Biochemist: The target is a DUF3761 domain-containing protein from Alphaproteobacteria.

Target sequence: MQEDDHVDPQNPALKNSPKAASVEEKMAAPADNGVCYWNDKKYSDGATVCDAGRRHKCWSGKWVDIGNC

Starting minibinder: MSEKERRIRRKIEEMFEIFGDLVRNIKEEKREKGEELSEEDREKIRRIKRVMRNNFRELAKQIPGVGEEEFEEKAREILKKN

A model of the two together, with the target as the first chain:
């Protein structure tokens, strides 16, 4: 059983961390105390959210799409 | 083990986890389409592994007793598992 926060689509008026696009971004070196934002809510590295059936993992300040949720 | 070393080892484990997540995502996308892995897919997985190896080397420099043999063993396990 997955324990994702089910979140609303990103609202550009709120604070959101970018989504990783390239292999290099998706595999960036891990950062100390890395965090991501989704609609003003703060998540630590390794945390996941479920947005419209896609799971995103916070990694080095960016959201990495890692599959279905 | 020091707190710094513990923190770096956790980063290495998390890096292997996201590698596994990405590999699984590629394979599941193909499975959903009823397709086998193409050479392009395999090359993408090799590229992901290459980036991970470079990042692993940088983290491994900061702690004793961690080297390329551990990386290759863990990567092989993840590729086999996923």
């Amino acid at each position: 059983m997955q324990e994702d926060d089910h979140v609303d689509p990103q609202n550009p008026a709120l604070k959101n961390s970018p989504k990783a696009a390239s292999v290099e971004e998706k595999m960036a070196a891990p950062a100390d105390n890395g965090v991501c934002y989704w609609n003003d809510k703060k998540y630590s590295d390794g945390a996941t959210v479920c947005d419209a059936g896609r799971r995103h993992k916070c990694w080095s300040g960016k959201w990495v799409d890692i599959g279905n949720c | 083990m020091s707190e710094k070393e513990r923190r770096i080892r956790r980063k290495i484990e998390e890096m292997f986890e996201i590698f596994g997540d990405l590999v699984r995502n590629i394979k599941e996308e193909k499975r959903e389409k009823g397709e086998e892995l193409s050479e392009e897919d395999r090359e993408k997985i090799r590229r992901i592994k290459r980036v991970m190896r470079n990042n692993f080397r940088e983290l491994a420099k900061q702690i004793p007793g961690v080297g390329e043999e551990e990386f290759e063993e863990k990567a092989r396990e993840i590729l086999k598992k996923n």

Structural biologist: All the structures and binding outcomes here are computed, not measured.

Biochemist: Glu32, in the binder's first helix, hydrogen-bonds to target Asn68. True or false: E32W changes predicted binding very little.

Structural biologist: False; predicted binding deteriorates. The mutant can't be placed reliably on the target, so losing that hydrogen bond is only a possible cause. The starting design remains the parent sequence, the best so far, on which each mutant is built.

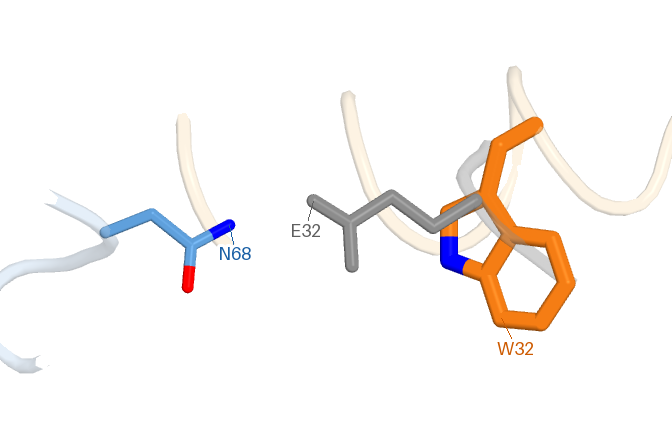
E32W beside target Asn68, with the old side chain gray, the new one orange and target residues blue. Only one of the repeated predictions is pictured each time, with dashes for its possible hydrogen bonds; a bond that most other predictions lack is treated as absent in the text.

Biochemist: Lys44, in the binder's second helix, has no steady target contact. Does K44Y make it bind better?

Structural biologist: Yes, predicted binding rises sharply. Tyr44 rests against target Val23 and hydrogen-bonds to target Lys26. Tyrosine probably suits this spot because it offers a ring to the valine and a polar group to the lysine, without a repelling positive charge. K44Y is carried forward.

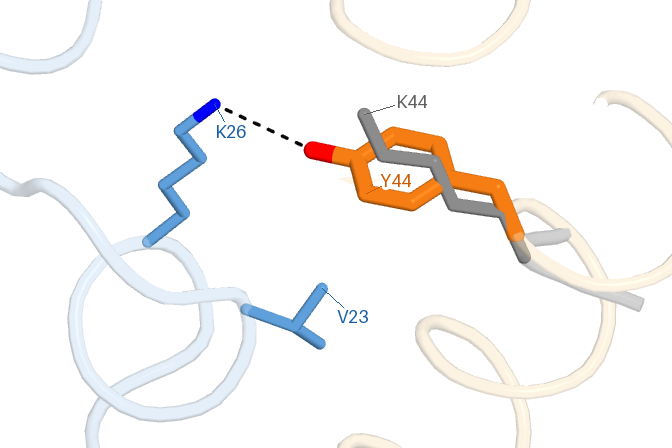
K44Y with target Val23 and Lys26.

Biochemist: Binder Arg47 touches target Val23 and forms a salt bridge with Glu24, while binder Leu59 meets target Pro30. How does R47P with L59F fare against the parent sequence?

Structural biologist: It fares far worse in the prediction, with no dependable bound structure. Proline likely disrupts the second helix, though the bulkier Phe59 could also contribute.

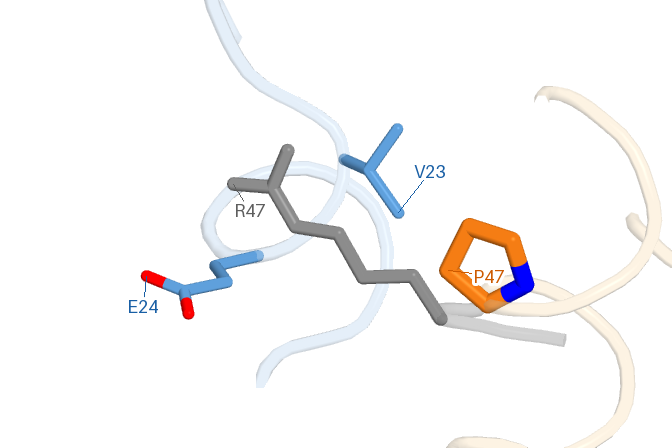
R47P with target Val23 and Glu24.

Biochemist: Binder Glu14 lies against target Trp59, and binder Val51 against target Val23, Glu24 and Met27. Rate E14Y with V51N.

Structural biologist: Very harmful, by the prediction. Both positions keep their neighbors and Tyr14 adds target Asp45, but binder Ile18 and Leu22 lose target Met27, and binder Glu29 loses its salt bridge to target Arg54. Polar asparagine may suit this largely greasy patch poorly, although the tyrosine can't be cleared.

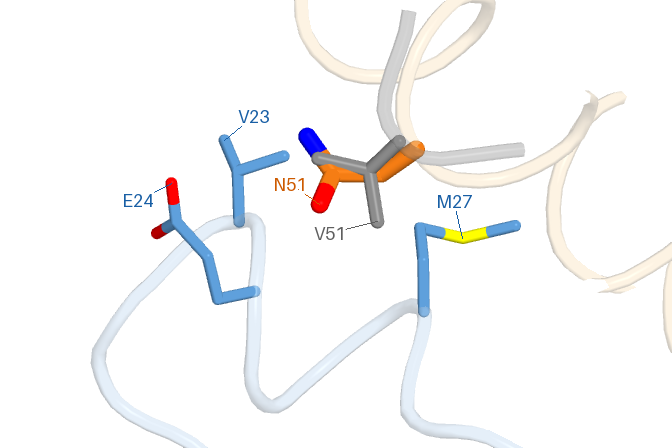
V51N with target Val23, Glu24 and Met27.

Biochemist: Binder Asp21 pairs with target Lys57 and touches Ile66. True or false: D21F makes little difference.

Structural biologist: False; modelled binding deteriorates greatly. Phe21 still touches Ile66 but can't form the salt bridge, and binder Glu29 parts from target Arg54. Extra hydrophobic surface apparently doesn't replace the charge pairing.

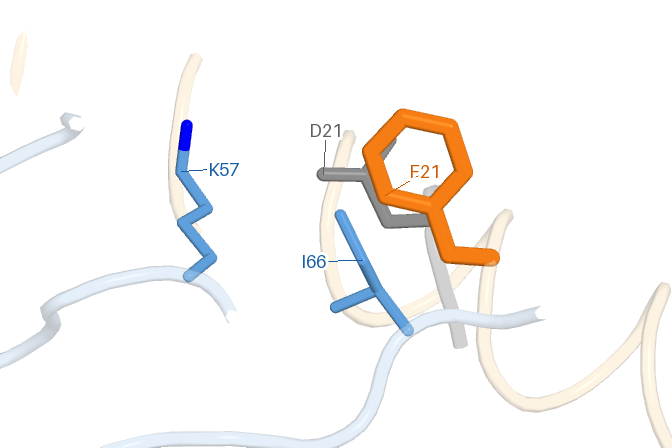
D21F with target Lys57 and Ile66.

Biochemist: Binder Met15 contacts target Trp59, and binder Leu59 contacts target Pro30. Does M15F with L59M improve binding?

Structural biologist: Yes, computed binding goes up. Phe15 reaches target Met27 as well as Trp59, while Met59 stays on Pro30. Binder Lys11 switches its salt bridge from target Asp32 to Asp45 and gains a hydrogen bond to the target's Ala31 backbone. The ring plausibly fills the space better, but neither change is tested alone. Both join the parent sequence.

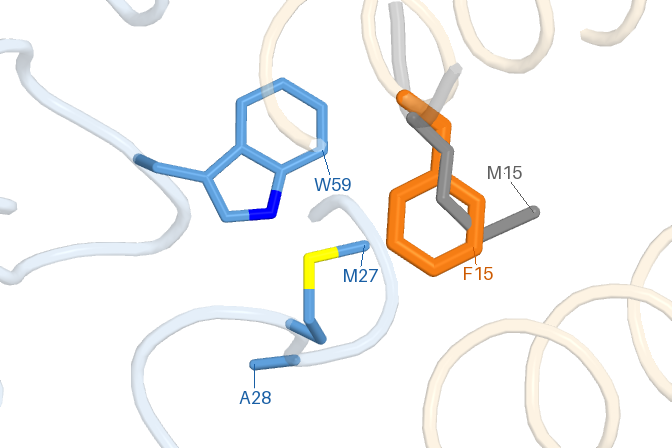
M15F with target Met27, Ala28 and Trp59.

Biochemist: Binder Lys11 now engages target Pro30, Ala31 and Asp45, while binder Phe19 only grazes target Met27. How does K11R with F19L fare?

Structural biologist: It is predicted to fare far worse, and its placement is uncertain. Arginine keeps the charge, but its broader tip may not fit lysine's site. Alternatively, Phe19 may support the binder's own fold.

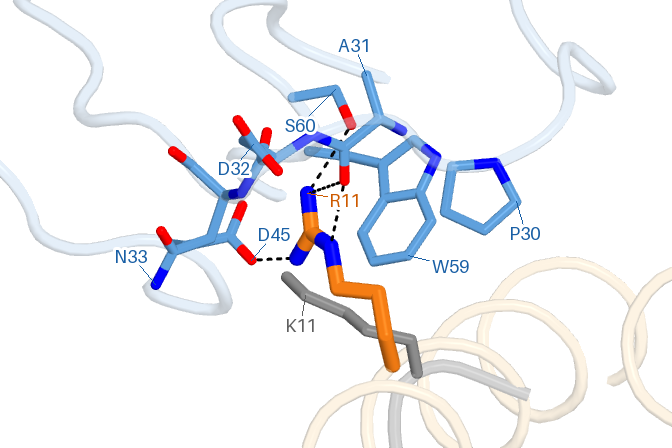
K11R among target residues including Pro30, Ala31, Asp32 and Asp45.

Biochemist: Rate K11Y with R47Q, replacing that same lysine and the binder arginine that touches target Val23.

Structural biologist: Most likely very harmful, according to the prediction. No trustworthy complex emerges. Tyrosine can't reproduce the salt bridge to target Asp45, which may matter, but glutamine's share is unknown.

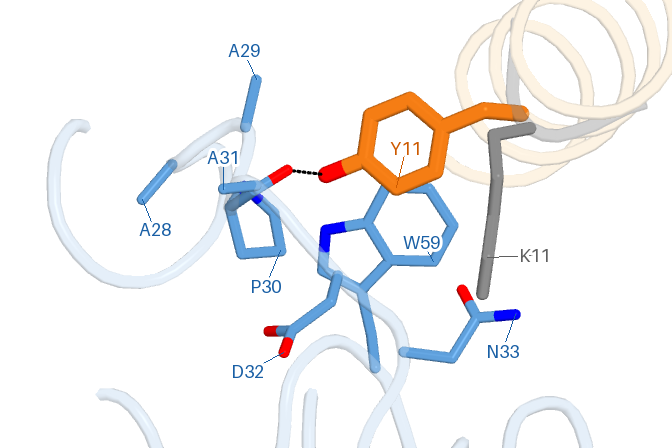
K11Y among target residues including Pro30, Ala31, Asp32 and Trp59.

Biochemist: Binder Glu29 pairs with target Arg54, and binder Tyr44 meets target Val23 and Lys26. True or false: E29R with Y44L leaves binding much the same.

Structural biologist: False; expected binding falls steeply, and the new contacts can't be read reliably. Arg29 could repel Arg54, and leucine lacks tyrosine's hydrogen-bonding hydroxyl, so either change might be responsible.

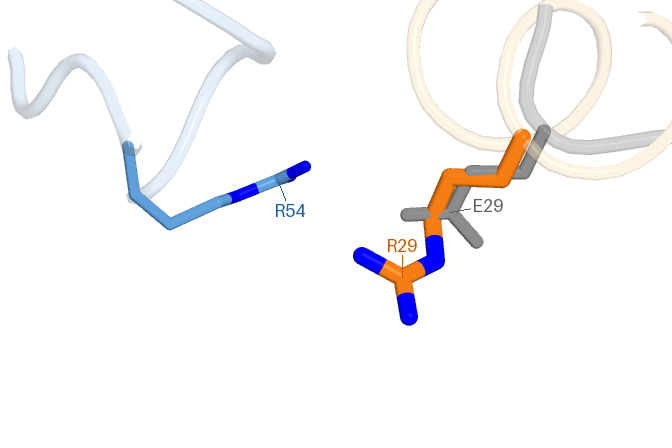
E29R with target Arg54.

Biochemist: Binder Phe19 brushes target Met27, while binder Asn55 hydrogen-bonds to that methionine's backbone and touches target Ala29. Does F19W with N55D bind better?

Structural biologist: No, it is predicted to bind far worse, with no settled arrangement. Asparagine can donate a hydrogen bond to a backbone carbonyl, which charged aspartate can't. That may explain it, as might crowding by tryptophan.

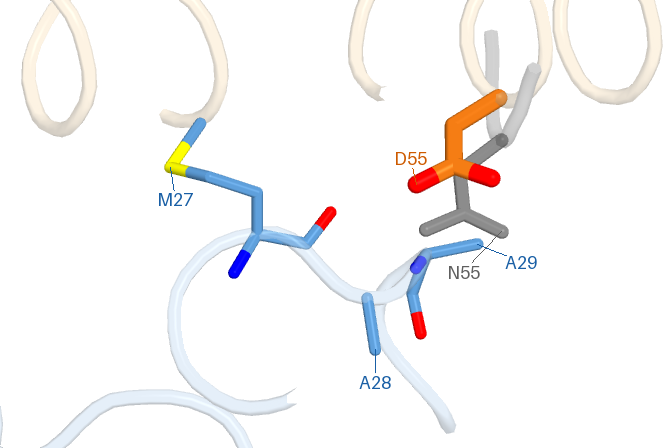
N55D with target Met27, Ala28 and Ala29.

Biochemist: Binder Phe15 spans target Met27 and Trp59, and binder Tyr44 contacts target Val23 and Lys26. How does restoring their starting residues, F15M with Y44K, fare?

Structural biologist: Far worse, as modelled. Met15 keeps only Trp59, Lys44 puts a like charge near Lys26, and binder Val51 loses target Val23 and Glu24. Poorer packing and repulsion probably combine, consistent with the earlier gain from K44Y alone.

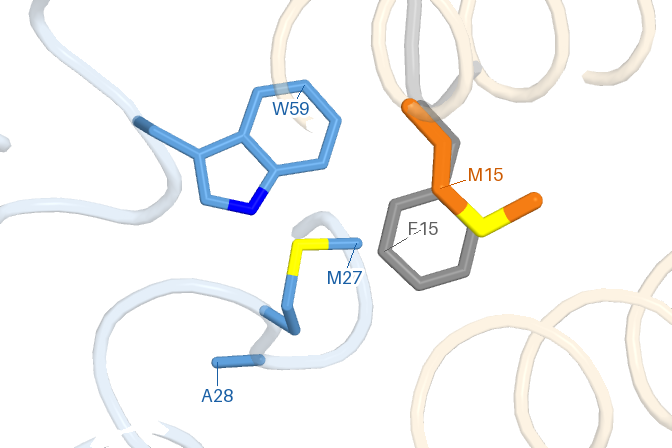
F15M with target Met27, Ala28 and Trp59.

Biochemist: Binder Ile18 sits among target Met27, Lys57, Trp59 and Val64, and binder Arg47 touches target Val23. Rate I18L with R47L.

Structural biologist: Beneficial, the prediction suggests. Leu18 keeps those neighbors except Lys57, and Leu47 stays against Val23. Binder Phe15 gains target Ala28, while binder Leu22 loses target Lys26. The gain may reflect better shape matching, since the contacts change little. Both changes enter the parent sequence.

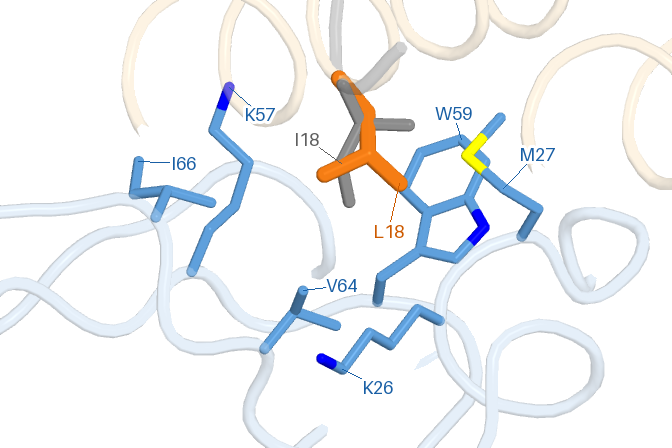
I18L among target residues including Met27, Lys57, Trp59 and Val64.

Biochemist: Binder Lys11 contacts target Pro30, Ala31, Asp32 and Asp45, and binder Phe15 covers target Met27, Ala28 and Trp59. True or false: K11I with F15I hardly matters.

Structural biologist: False; predicted binding is much weaker. Ile11 retains only Pro30, Ile15 touches Pro30 and Trp59, and binder Leu18 loses target Met27 and Val64. A salt bridge gained between binder Arg7 and target Asp32 apparently can't offset the lost polar bonds and packing.

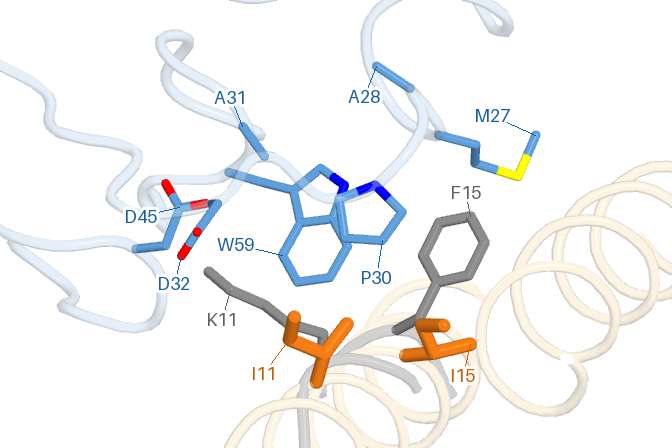
K11I and F15I among target residues including Met27, Pro30, Asp45 and Trp59.

Biochemist: Binder Leu18 nestles against target Met27, Trp59 and Val64. Does reverting it alone, L18I, help?

Structural biologist: No, computed binding is far worse. Ile18 loses Met27, and binder Lys11, Phe15 and Asn55 lose target Ala31, Ala28 and Ala29, respectively. This isolates leucine's value in the parent sequence. Isoleucine branches closer to the backbone, which may alter how the helix sits.

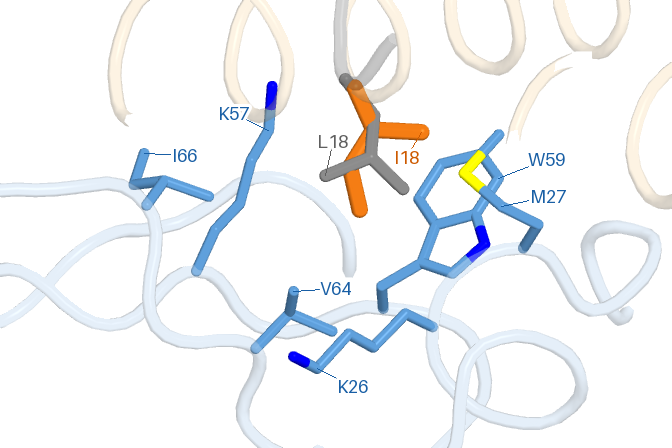
L18I among target residues including Met27, Trp59 and Val64.

Biochemist: How does L18Y fare, replacing the same leucine between target Met27, Trp59 and Val64?

Structural biologist: It is expected to fare far worse. Tyr18 keeps Trp59 and Val64 and hydrogen-bonds to the target's Lys26 backbone, but both it and binder Phe15 lose Met27, which now touches binder Phe19 and Tyr44. The ring seems too large to fit without rearranging its neighbors.

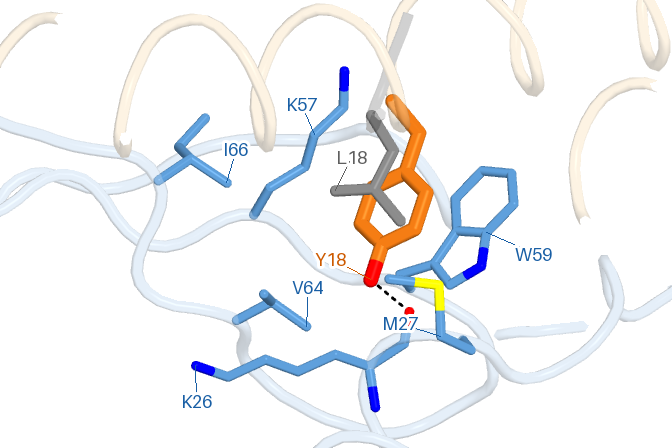
L18Y among target residues including Lys26, Met27, Trp59 and Val64.

Biochemist: Binder Glu17 skims target Lys57, and binder Asn55 holds the target's Met27 backbone and touches Ala29. Rate E17L with N55H.

Structural biologist: Strongly harmful, going by the prediction, which leaves the complex unresolved. Histidine, like aspartate, may fail to reproduce asparagine's backbone hydrogen bond, but both come with another change, so that remains tentative.

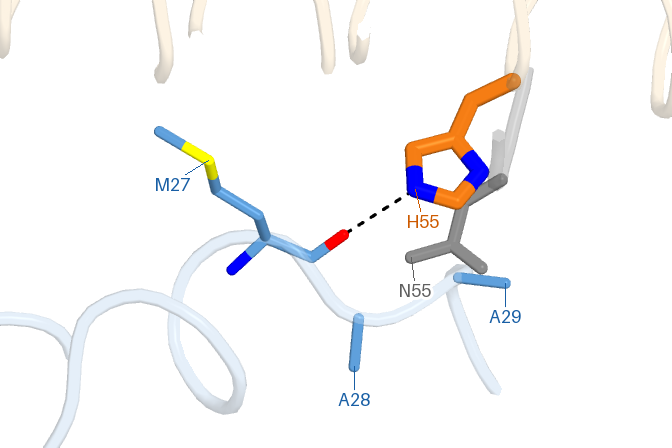
N55H with target Met27, Ala28 and Ala29.

Biochemist: Binder Met59 leans on target Pro30. True or false: M59E changes binding very little.

Structural biologist: True, as predicted. Glu59 still touches Pro30, which binder Phe15 now reaches too. Glutamate's methylene groups may supply enough contact. The parent sequence keeps Met59.

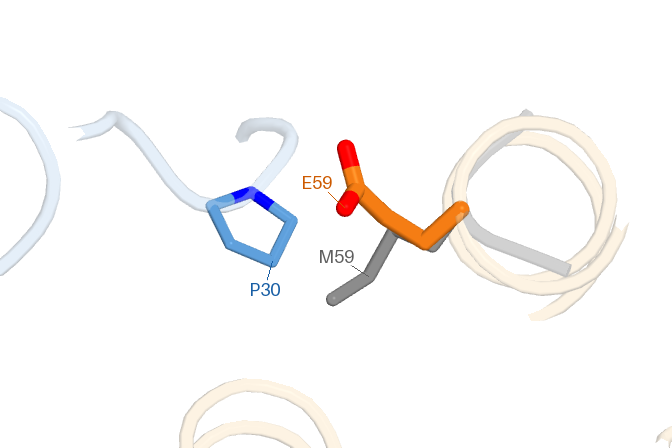
M59E with target Pro30.

Biochemist: Binder Glu14 touches target Trp59, and binder Leu18 meets target Met27, Trp59 and Val64. Does E14R with L18V bind better?

Structural biologist: No, modelled binding drops sharply. Arg14 keeps Trp59 and pairs with target Asp45, while binder Lys11 gives up target Asp45 and Ala31 for a salt bridge to Asp32. Val18 touches only target Lys57 and Trp59. Arginine may displace the lysine, and valine is probably too short.

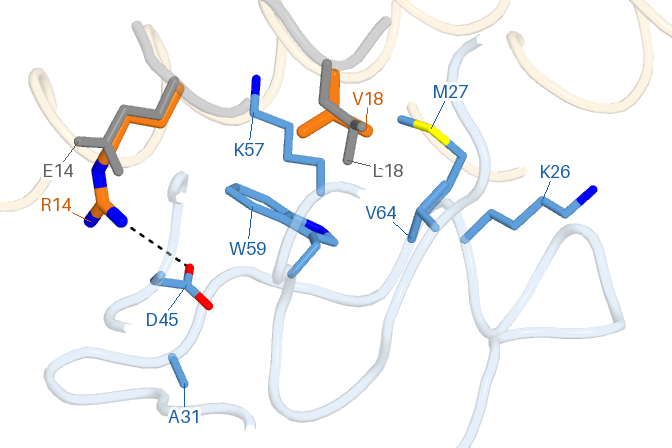
L18V and E14R among target residues including Met27, Asp45, Lys57 and Trp59.

Biochemist: Binder Glu14 rests on target Trp59, and binder Leu22 on target Met27. How does E14P with L22F fare?

Structural biologist: Far worse, by the prediction. Pro14 keeps Trp59 and Phe22 adds target Lys26, Val64 and Ile66, yet binder Lys11 loses target Pro30, Ala31 and Asp45, pairing with Asp32 instead. Proline may distort the first helix, or phenylalanine may wedge it out of position.

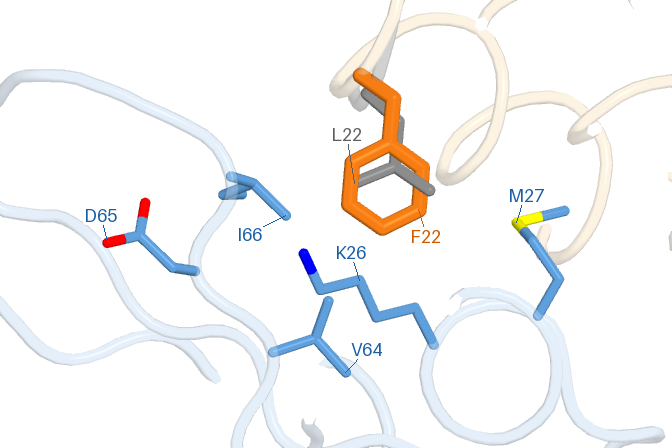
L22F among target residues including Lys26, Met27, Val64 and Ile66.

Biochemist: Which design comes out best overall?

Structural biologist: The one carrying M15F, I18L, K44Y, R47L and L59M. It is predicted to bind far better than the starting design, with a confidently modelled interface.

Final sequence: MSEKERRIRRKIEEFFELFGDLVRNIKEEKREKGEELSEEDREYIRLIKRVMRNNFREMAKQIPGVGEEEFEEKAREILKKN

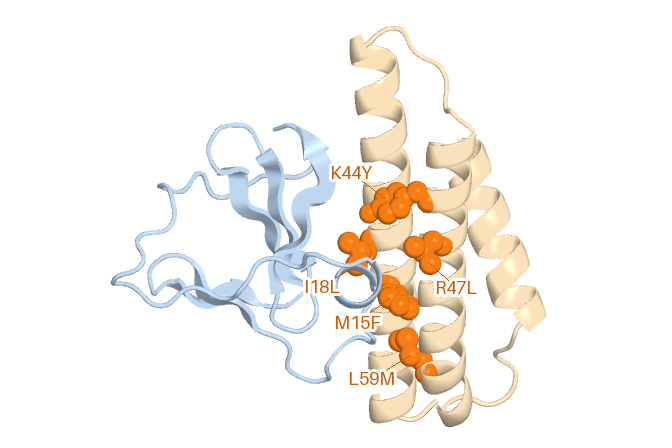
The final complex, with the target pale blue, the binder pale orange and side chains that differ from the start as orange spheres.

Biochemist: What does this target want from a binder?

Structural biologist: The predictions favor closely fitted hydrophobic side chains around target Val23, Met27 and Trp59. The clearest cases in the binder are leucine at 18, where isoleucine and tyrosine do much worse, and tyrosine at 44, facing target Val23 and Lys26. Binder Phe15, Leu22, Leu47, Ile48, Val51 and Met52 complete that surface, though their individual contributions aren't isolated.

Around it, they favor matched polar partners, most clearly binder Asp21 opposite target Lys57. Mutants with paired changes also suggest keeping binder Lys11 for target Asp45 and Ala31, binder Glu29 for target Arg54, and binder Asn55 for the target's Met27 backbone. Binder Glu32, by target Asn68, is preferred over tryptophan, whereas binder position 59 accepts methionine or glutamate.

The predictions argue against proline within the helices, positive charges facing target Lys26 or Arg54, and trading polar bonds for bulk. Added contacts in one place appear to be worth little when the neighboring ones are lost.